# Recognizing an LppA-like lipoprotein with a minibinder

The site on this LppA-like lipoprotein from Frigoribacterium poses a problem of mixed chemistry. Its strands expose backbone groups that need hydrogen-bond partners, close to aromatic rings and charged side chains, while a helix offers further nonpolar surface. A 66-residue minibinder must suit them all at once. No affinity measurements underlie this account; structures and outcomes alike are computed predictions.

Target sequence: MRADRAARAATLAVVAVTSLGGCSTVGLSNSTSATPVVSQQTLAEIKPVVKGIEQEVAAFVPLDLVAGEVYSAGGSISDCAPGAVSWGSHTAVPVSRPPDLDELTAELRARWSRAGDFEVDLTEGSTQEPRLILRSPVLGDYYVEMIEESLQVASFSTCFAYDEERDGYAWEIFAE

Starting binder: GEEEYIERFKKSLRKAFKGIEKIEKVYFSPIDDFAIFYAKYRFRGKLYFNVFKVDLNAAEDYLSIF

Each mutant is made from the template, the best design so far, and compared with it. Residues numbered above 66 are the target's; the rest are the binder's unless marked.

## Ile65Leu and Phe66Arg

The Ile65Leu/Phe66Arg mutant is predicted to bind about as tightly as the template, which stays. In the terminal loop, Ile65 rests on target Ile77 and Phe174, and Phe66 on Phe174. Neither replacement finds a lasting partner. The pose shifts, and Lys25 gains a salt bridge to Glu145 while Asp33 loses its bridge to target Arg5, so gains may offset losses.

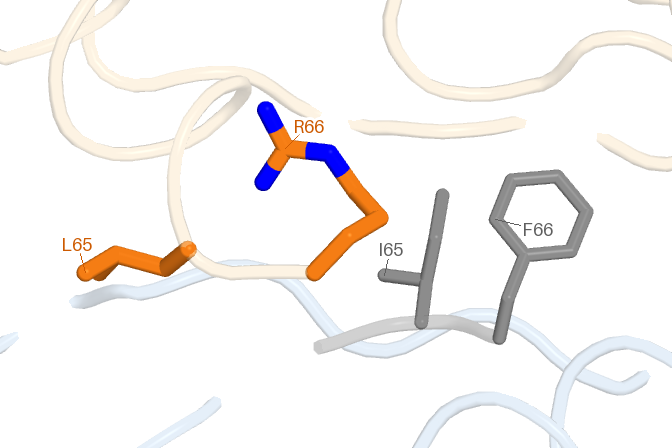
Ile65Leu and Phe66Arg, with old side chains gray and new ones orange; target residues, blue in other close-ups, are too distant to draw. Here and below, any dashes link polar atoms that lie close in one sampled model; the description keeps to bonds found in a majority of the models.

## Tyr48Asn and Leu63Phe

Predicted affinity after Tyr48Asn and Leu63Phe stands below the template's. Tyr48, in the third strand, lies against target Ala175; loop residue Leu63 has no regular partner. Asparagine offers much less packing surface than tyrosine, but the mutant cannot be placed reliably, leaving the cause open.

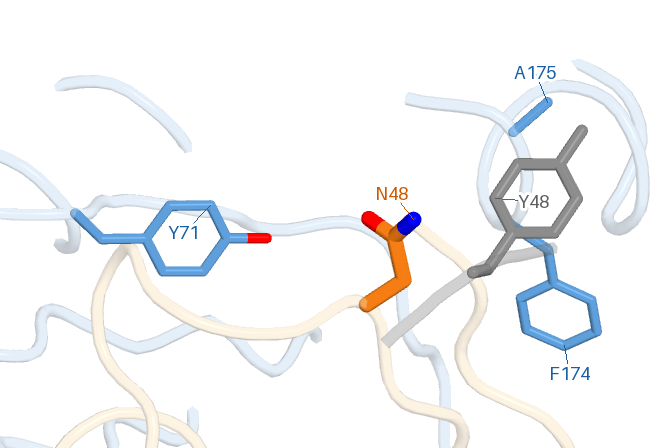
Tyr48Asn laid onto the template's pose, with target Tyr71, Phe174 and Ala175.

## Ala59Val and Asp61Leu

For Ala59Val with Asp61Leu, the predicted verdict is an equivalent binder, and the template stays. Both loop positions start without persistent target contacts, and afterwards Leu61 only grazes target Leu12. The added nonpolar surface finds little to cover. The pose shifts, parting Phe43 from Trp171 and the Lys53 backbone from Ser78, at no evident net cost.

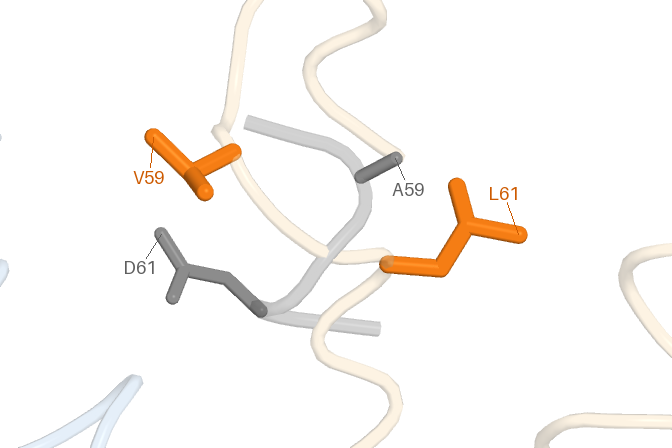
Asp61Leu and Ala59Val, with no target residue near enough to draw.

## Phe28Asp and Tyr48Glu

The Phe28Asp/Tyr48Glu mutant is expected to bind less tightly than the template, and yields no dependable pose. Glutamate replaces the ring that covers target Ala175 with a charge. Phe28, in the first strand, has no stable target contact, though an aspartate there could disturb the binder's own fold.

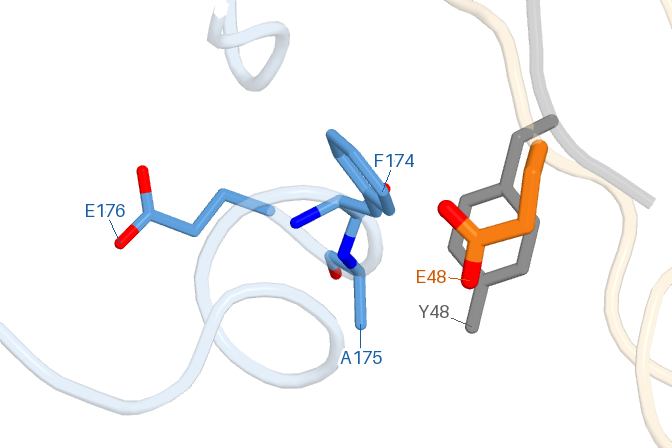
Tyr48Glu laid onto the template's pose, with target Phe174, Ala175 and Glu176.

## Tyr27Glu, Tyr62Trp and Ile65Val

Predicted affinity after Tyr27Glu, Tyr62Trp and Ile65Val stands far above the template's, and this mutant becomes the template. The pose shifts. Where first-strand Tyr27 lies on target Arg131 and Tyr143, Glu27 lies on Ile147 and Glu148, despite the latter's like charge. Val65 keeps Ile77 but leaves Phe174, and position 62 remains without a steady partner.

Ser29 now hydrogen-bonds to Arg131 and Glu145, and the Pro30 backbone to Arg131. This network plausibly outweighs losses such as Tyr41's bond to the Phe174 backbone, although no single mutation can be credited.

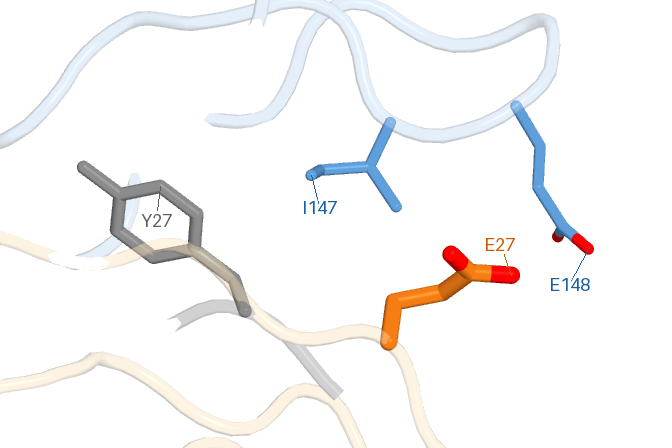
Tyr27Glu with target Ile147 and Glu148.

## Phe17Leu and Phe66Arg

For Phe17Leu with Phe66Arg, the predicted verdict is an improved binder, and both mutations enter the template. Loop residue Leu17 covers target Trp171 and Phe174 as phenylalanine did. Arg66 abandons Ile77, Ala170 and Phe174 and merely brushes Asp79. Meanwhile Ala16 reaches Phe174, Phe43 reaches Ala175, and Tyr41 regains its bond to the Phe174 backbone. Removing bulky rings may let the binder settle against the target helix.

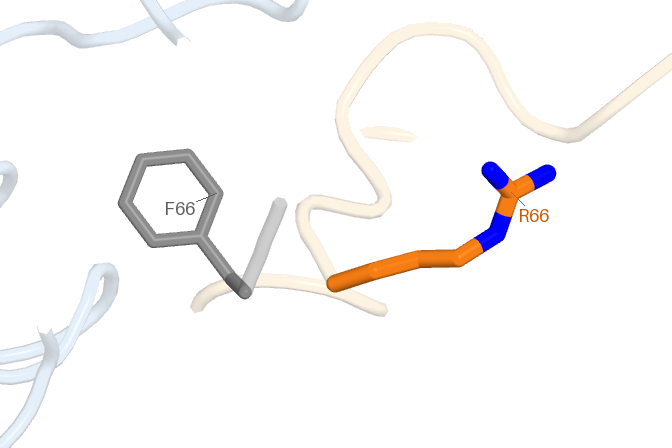
Phe66Arg, with no target residue near enough to draw.

## Tyr41Met, Arg44Phe and Phe52Tyr

The Tyr41Met/Arg44Phe/Phe52Tyr mutant is predicted to bind less tightly than the template. In the second strand, Met41 touches target Phe174 but lacks the hydroxyl to bond to its backbone. Loop position 44 loses a glancing contact with Trp171, and third-strand Tyr52 keeps Ser76 but leaves Phe174. Tyr48 also loses its bond to the Ala175 backbone. New packing around Phe174 apparently cannot replace these polar links.

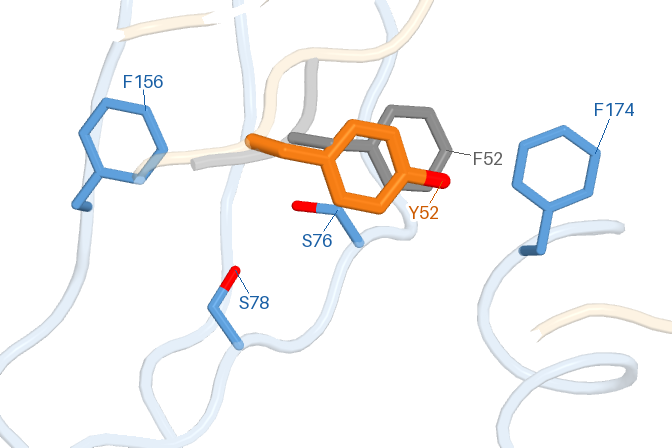
Phe52Tyr with target Ser76, Ser78, Phe156 and Phe174.

## Ile36Gln, Phe43Met and Lys53Gln

Predicted affinity after Ile36Gln, Phe43Met and Lys53Gln stands far below the template's, with no trustworthy pose. In the template's second strand, Ile36 sits on target Tyr143 and Phe156, and Phe43 on Ala175. Third-strand Lys53 forms a salt bridge with Asp141, hydrogen-bonds to Tyr143 and lies along Phe156. The glutamines bring polarity to an aromatic patch and remove a complementary charge, and either could be costly.

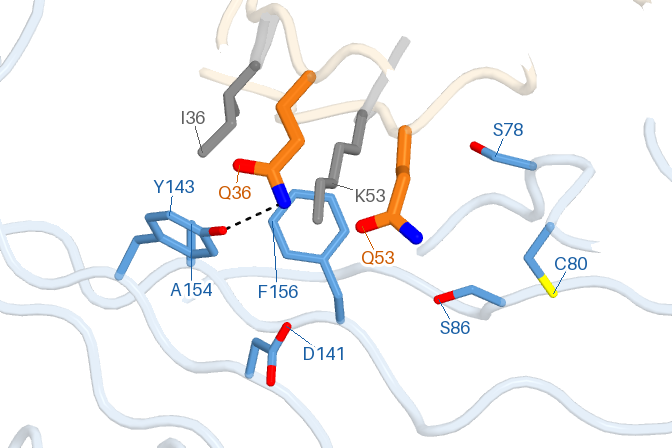
Lys53Gln and Ile36Gln with target Asp141, Tyr143 and Phe156.

## Phe49Val, Val51Gln and Val65Ile

For Phe49Val, Val51Gln and Val65Ile, the predicted verdict is a severely impaired binder. In the third strand, Val49 still touches target Tyr71 and His90 but loses the backbone bond to His90. Gln51 retains valine's packing on Ser89, His90 and Phe156, adding Ala154 and bonds to the Ser89 and Ser155 backbones. Ile65 keeps Ile77 and trades Tyr162 for Asp79, Val85 and Ala170. The extra contacts may not repay the cost of burying an amide.

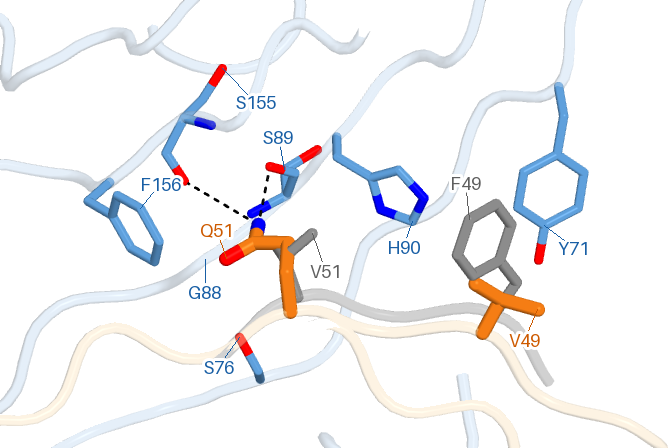
Val51Gln and Phe49Val with target Tyr71, Ser89, His90 and Phe156.

## Phe52Leu and Lys53Ala

The Phe52Leu/Lys53Ala mutant is expected to bind far less tightly than the template. Leu52 preserves packing on target Ser76 and Phe174. Ala53 still touches Phe156, but the salt bridge to Asp141, the bond to Tyr143 and the backbone bond to Ser78 disappear as the pose shifts. Losing lysine is the likelier cause.

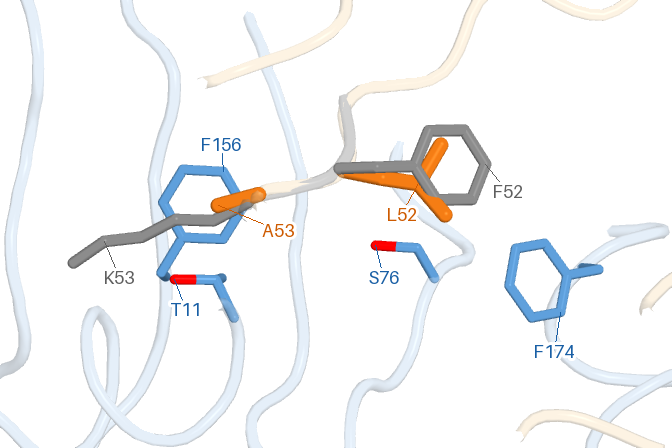
Lys53Ala and Phe52Leu with target Ser76, Phe156 and Phe174.

## Lys46Arg and Asn50Met

Predicted affinity after Lys46Arg and Asn50Met stands below the template's. Both lie in the third strand. Lysine skims target Glu176, and arginine skims Ala175 as well. Asn50 rests on Gly75 and bonds to the Phe174 backbone; methionine covers Gly74 and Gly75 but cannot donate that hydrogen bond, which may explain the decline.

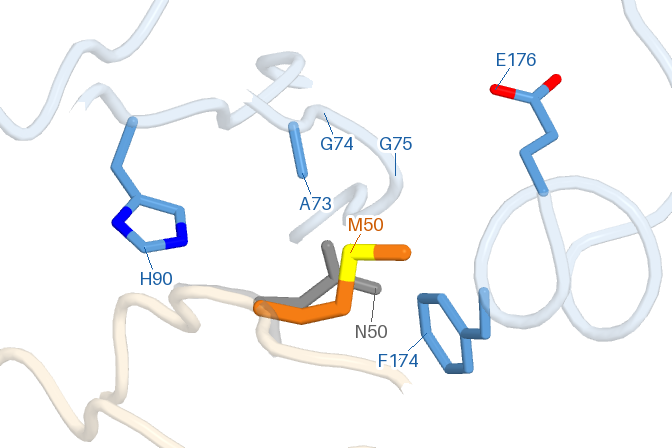
Asn50Met with target Gly74, Gly75 and Phe174.

## Tyr38Ile, Lys46Arg and Lys53Arg

For Tyr38Ile, Lys46Arg and Lys53Arg, the predicted verdict is an impaired binder. Second-strand Tyr38 hydrogen-bonds to target Glu145 and spreads over Ile147, Gln152 and Ala154; isoleucine reaches only Ile147. Arg53 reproduces lysine's contacts, and Arg46 remains peripheral. Suspicion falls on the missing tyrosine ring and hydroxyl, though neither arginine is cleared.

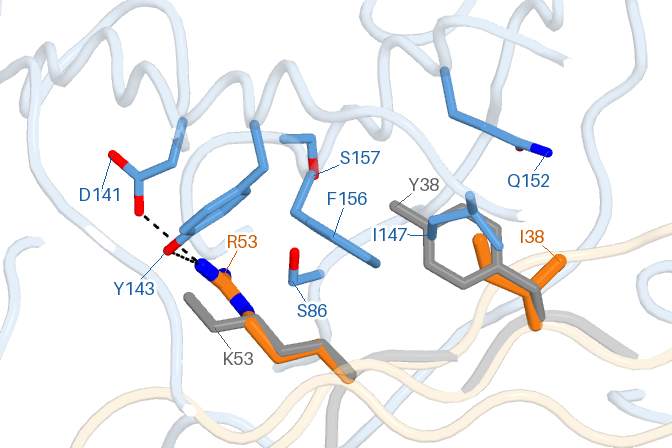
Lys53Arg and Tyr38Ile with target Asp141, Tyr143, Ile147 and Gln152.

## Phe49Tyr and Arg66Phe

The Phe49Tyr/Arg66Phe mutant is predicted to bind about as tightly as the template, which stays. Tyr49 conserves the packing on target Tyr71 and His90 and the backbone bond to His90, adding bonds to Tyr71 and Gln152. Phe66 exchanges a faint contact with Asp79 for packing on Gly83, Val85 and Tyr162. The additions bring no clear gain, but either ring seems acceptable at 49.

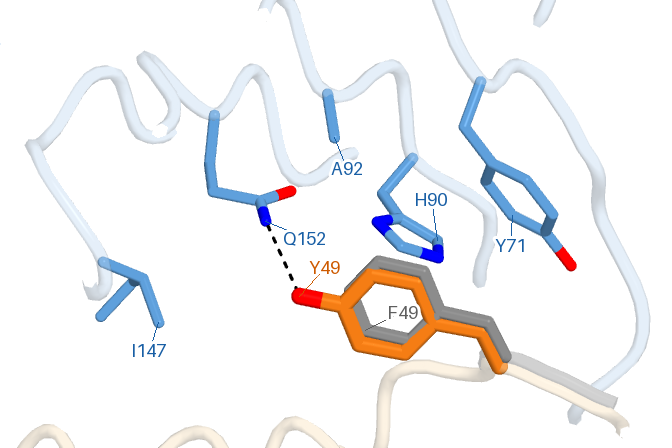
Phe49Tyr with target Tyr71, His90 and Gln152.

## Ile36Gln, Phe49Ile and Lys53Phe

Predicted affinity after Ile36Gln, Phe49Ile and Lys53Phe stands far below the template's. Position 36 turns polar beside target Tyr143 and Phe156, position 49 loses the ring facing Tyr71 and His90, and position 53 loses the charge facing Asp141. With no reliable pose, their effects cannot be separated.

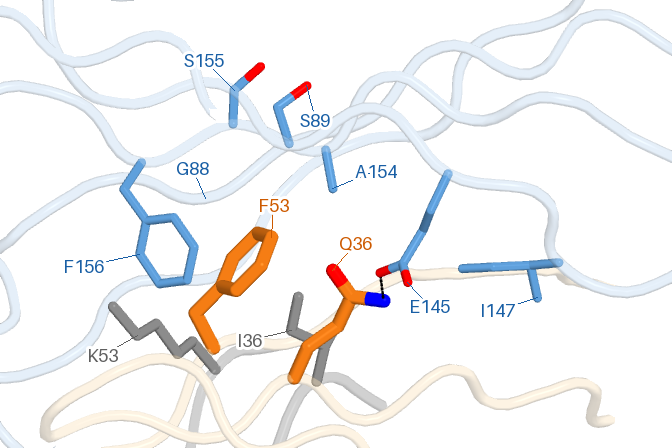
Lys53Phe and Ile36Gln with target Glu145, Ala154 and Phe156.

## Lys25His and Val51His

For Lys25His with Val51His, the predicted verdict is a severely impaired binder. In the first strand, the salt bridge to target Glu148 gives way to a hydrogen bond and packing. His51, like Gln51, adds Ala154 and bonds to the Ser89 and Ser155 backbones. Both mutants fare poorly, suggesting that this space suits a compact nonpolar group, although the lost charge may contribute here.

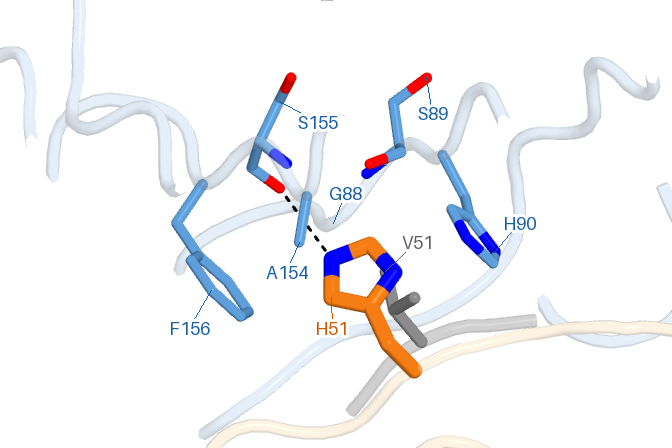
Val51His with target Ser89, His90, Ser155 and Phe156.

## Pro30Glu, Ile31Leu and Lys53Ile

The Pro30Glu/Ile31Leu/Lys53Ile mutant is expected to bind less tightly than the template. In the first strand, Glu30 keeps the backbone bond to target Arg131, and Leu31 keeps the packing on Arg131 and Tyr143. Ile53 holds Ser78 and Phe156 but has no amino group for Asp141 or Tyr143, the most evident deficit.

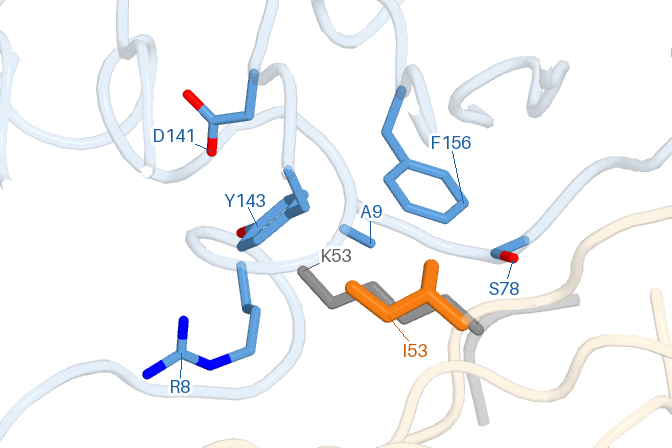
Lys53Ile with target Ser78, Asp141, Tyr143 and Phe156.

## Phe49Ser and Phe52Gln

Predicted affinity after Phe49Ser and Phe52Gln stands below the template's. Ser49 still touches target Tyr71, but a side-chain hydrogen bond replaces the packing and backbone bond at His90. Gln52 leaves Ser76 and Phe174 and bonds to Ser78, which loses its link to the Lys53 backbone. Polar contacts seem poor substitutes for these rings.

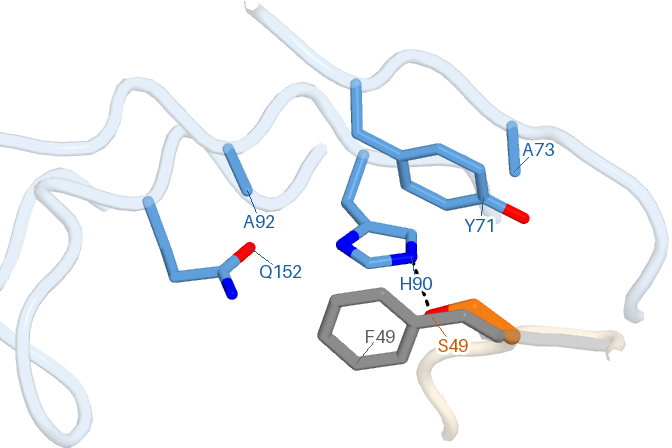
Phe49Ser with target Tyr71, His90 and Gln152.

## Ala16Leu, Tyr48Trp and Phe49Leu

For Ala16Leu, Tyr48Trp and Phe49Leu, the predicted verdict is an impaired binder. Helical position 16 touches target Phe174 either way. Trp48 packs on Phe174 and Ala175 but loses tyrosine's bond to the Ala175 backbone and its contact with Glu176. Leu49 keeps Tyr71 and the backbone bond to His90, yet no longer packs on His90. Tyr41 also loses its bond to Phe174, so nonpolar bulk appears insufficient here.

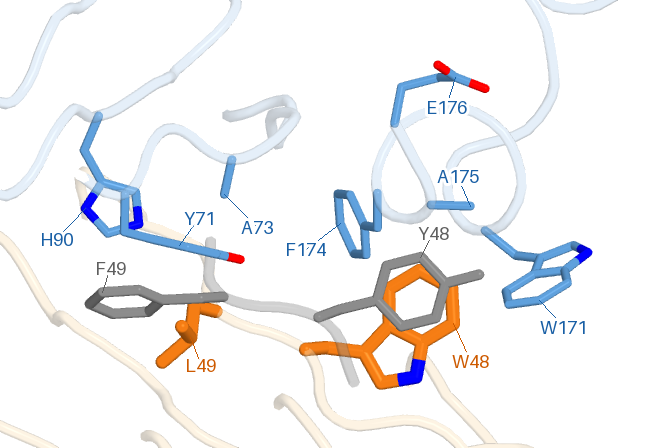
Phe49Leu and Tyr48Trp with target Tyr71, His90, Phe174 and Ala175.

## The resulting design

The best design carries Phe17Leu, Tyr27Glu, Tyr62Trp, Ile65Val and Phe66Arg. It is predicted to bind far better than the starting binder, through a confidently modelled interface.

Final binder: GEEEYIERFKKSLRKALKGIEKIEKVEFSPIDDFAIFYAKYRFRGKLYFNVFKVDLNAAEDWLSVR

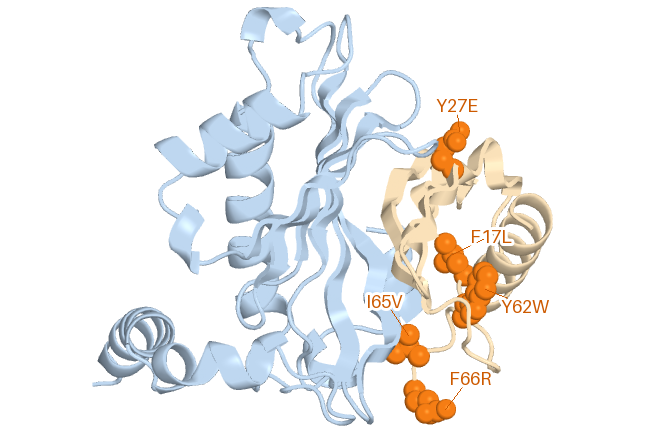
The final complex, with the target pale blue, the binder pale orange and side chains that differ from the start as orange spheres.

## What the target asks of a binder

The predictions favor a third strand whose backbone bonds to target His90, Ser76 and Ser78. Its side chains are best aromatic at 49, compact and nonpolar at 51, phenylalanine at 52, and positively charged at 53, opposite Asp141. Nearby, they favor nonpolar Ile36 on Tyr143 and Phe156, Tyr38 and Ser29 bonded to Glu145, Ser29 and the Pro30 backbone bonded to Arg131, and Lys25 paired with Glu148. At the target helix, Leu17 supplies packing while Tyr41, Tyr48 and Asn50 engage the backbone of Phe174 and Ala175.

These preferences are inferred from combined mutations. They argue against large polar groups at 36 or 51, a neutral residue at 53, removing the rings at 38, 48 or 49, and exchanging the hydrogen-bond donors at the helix for nonpolar bulk.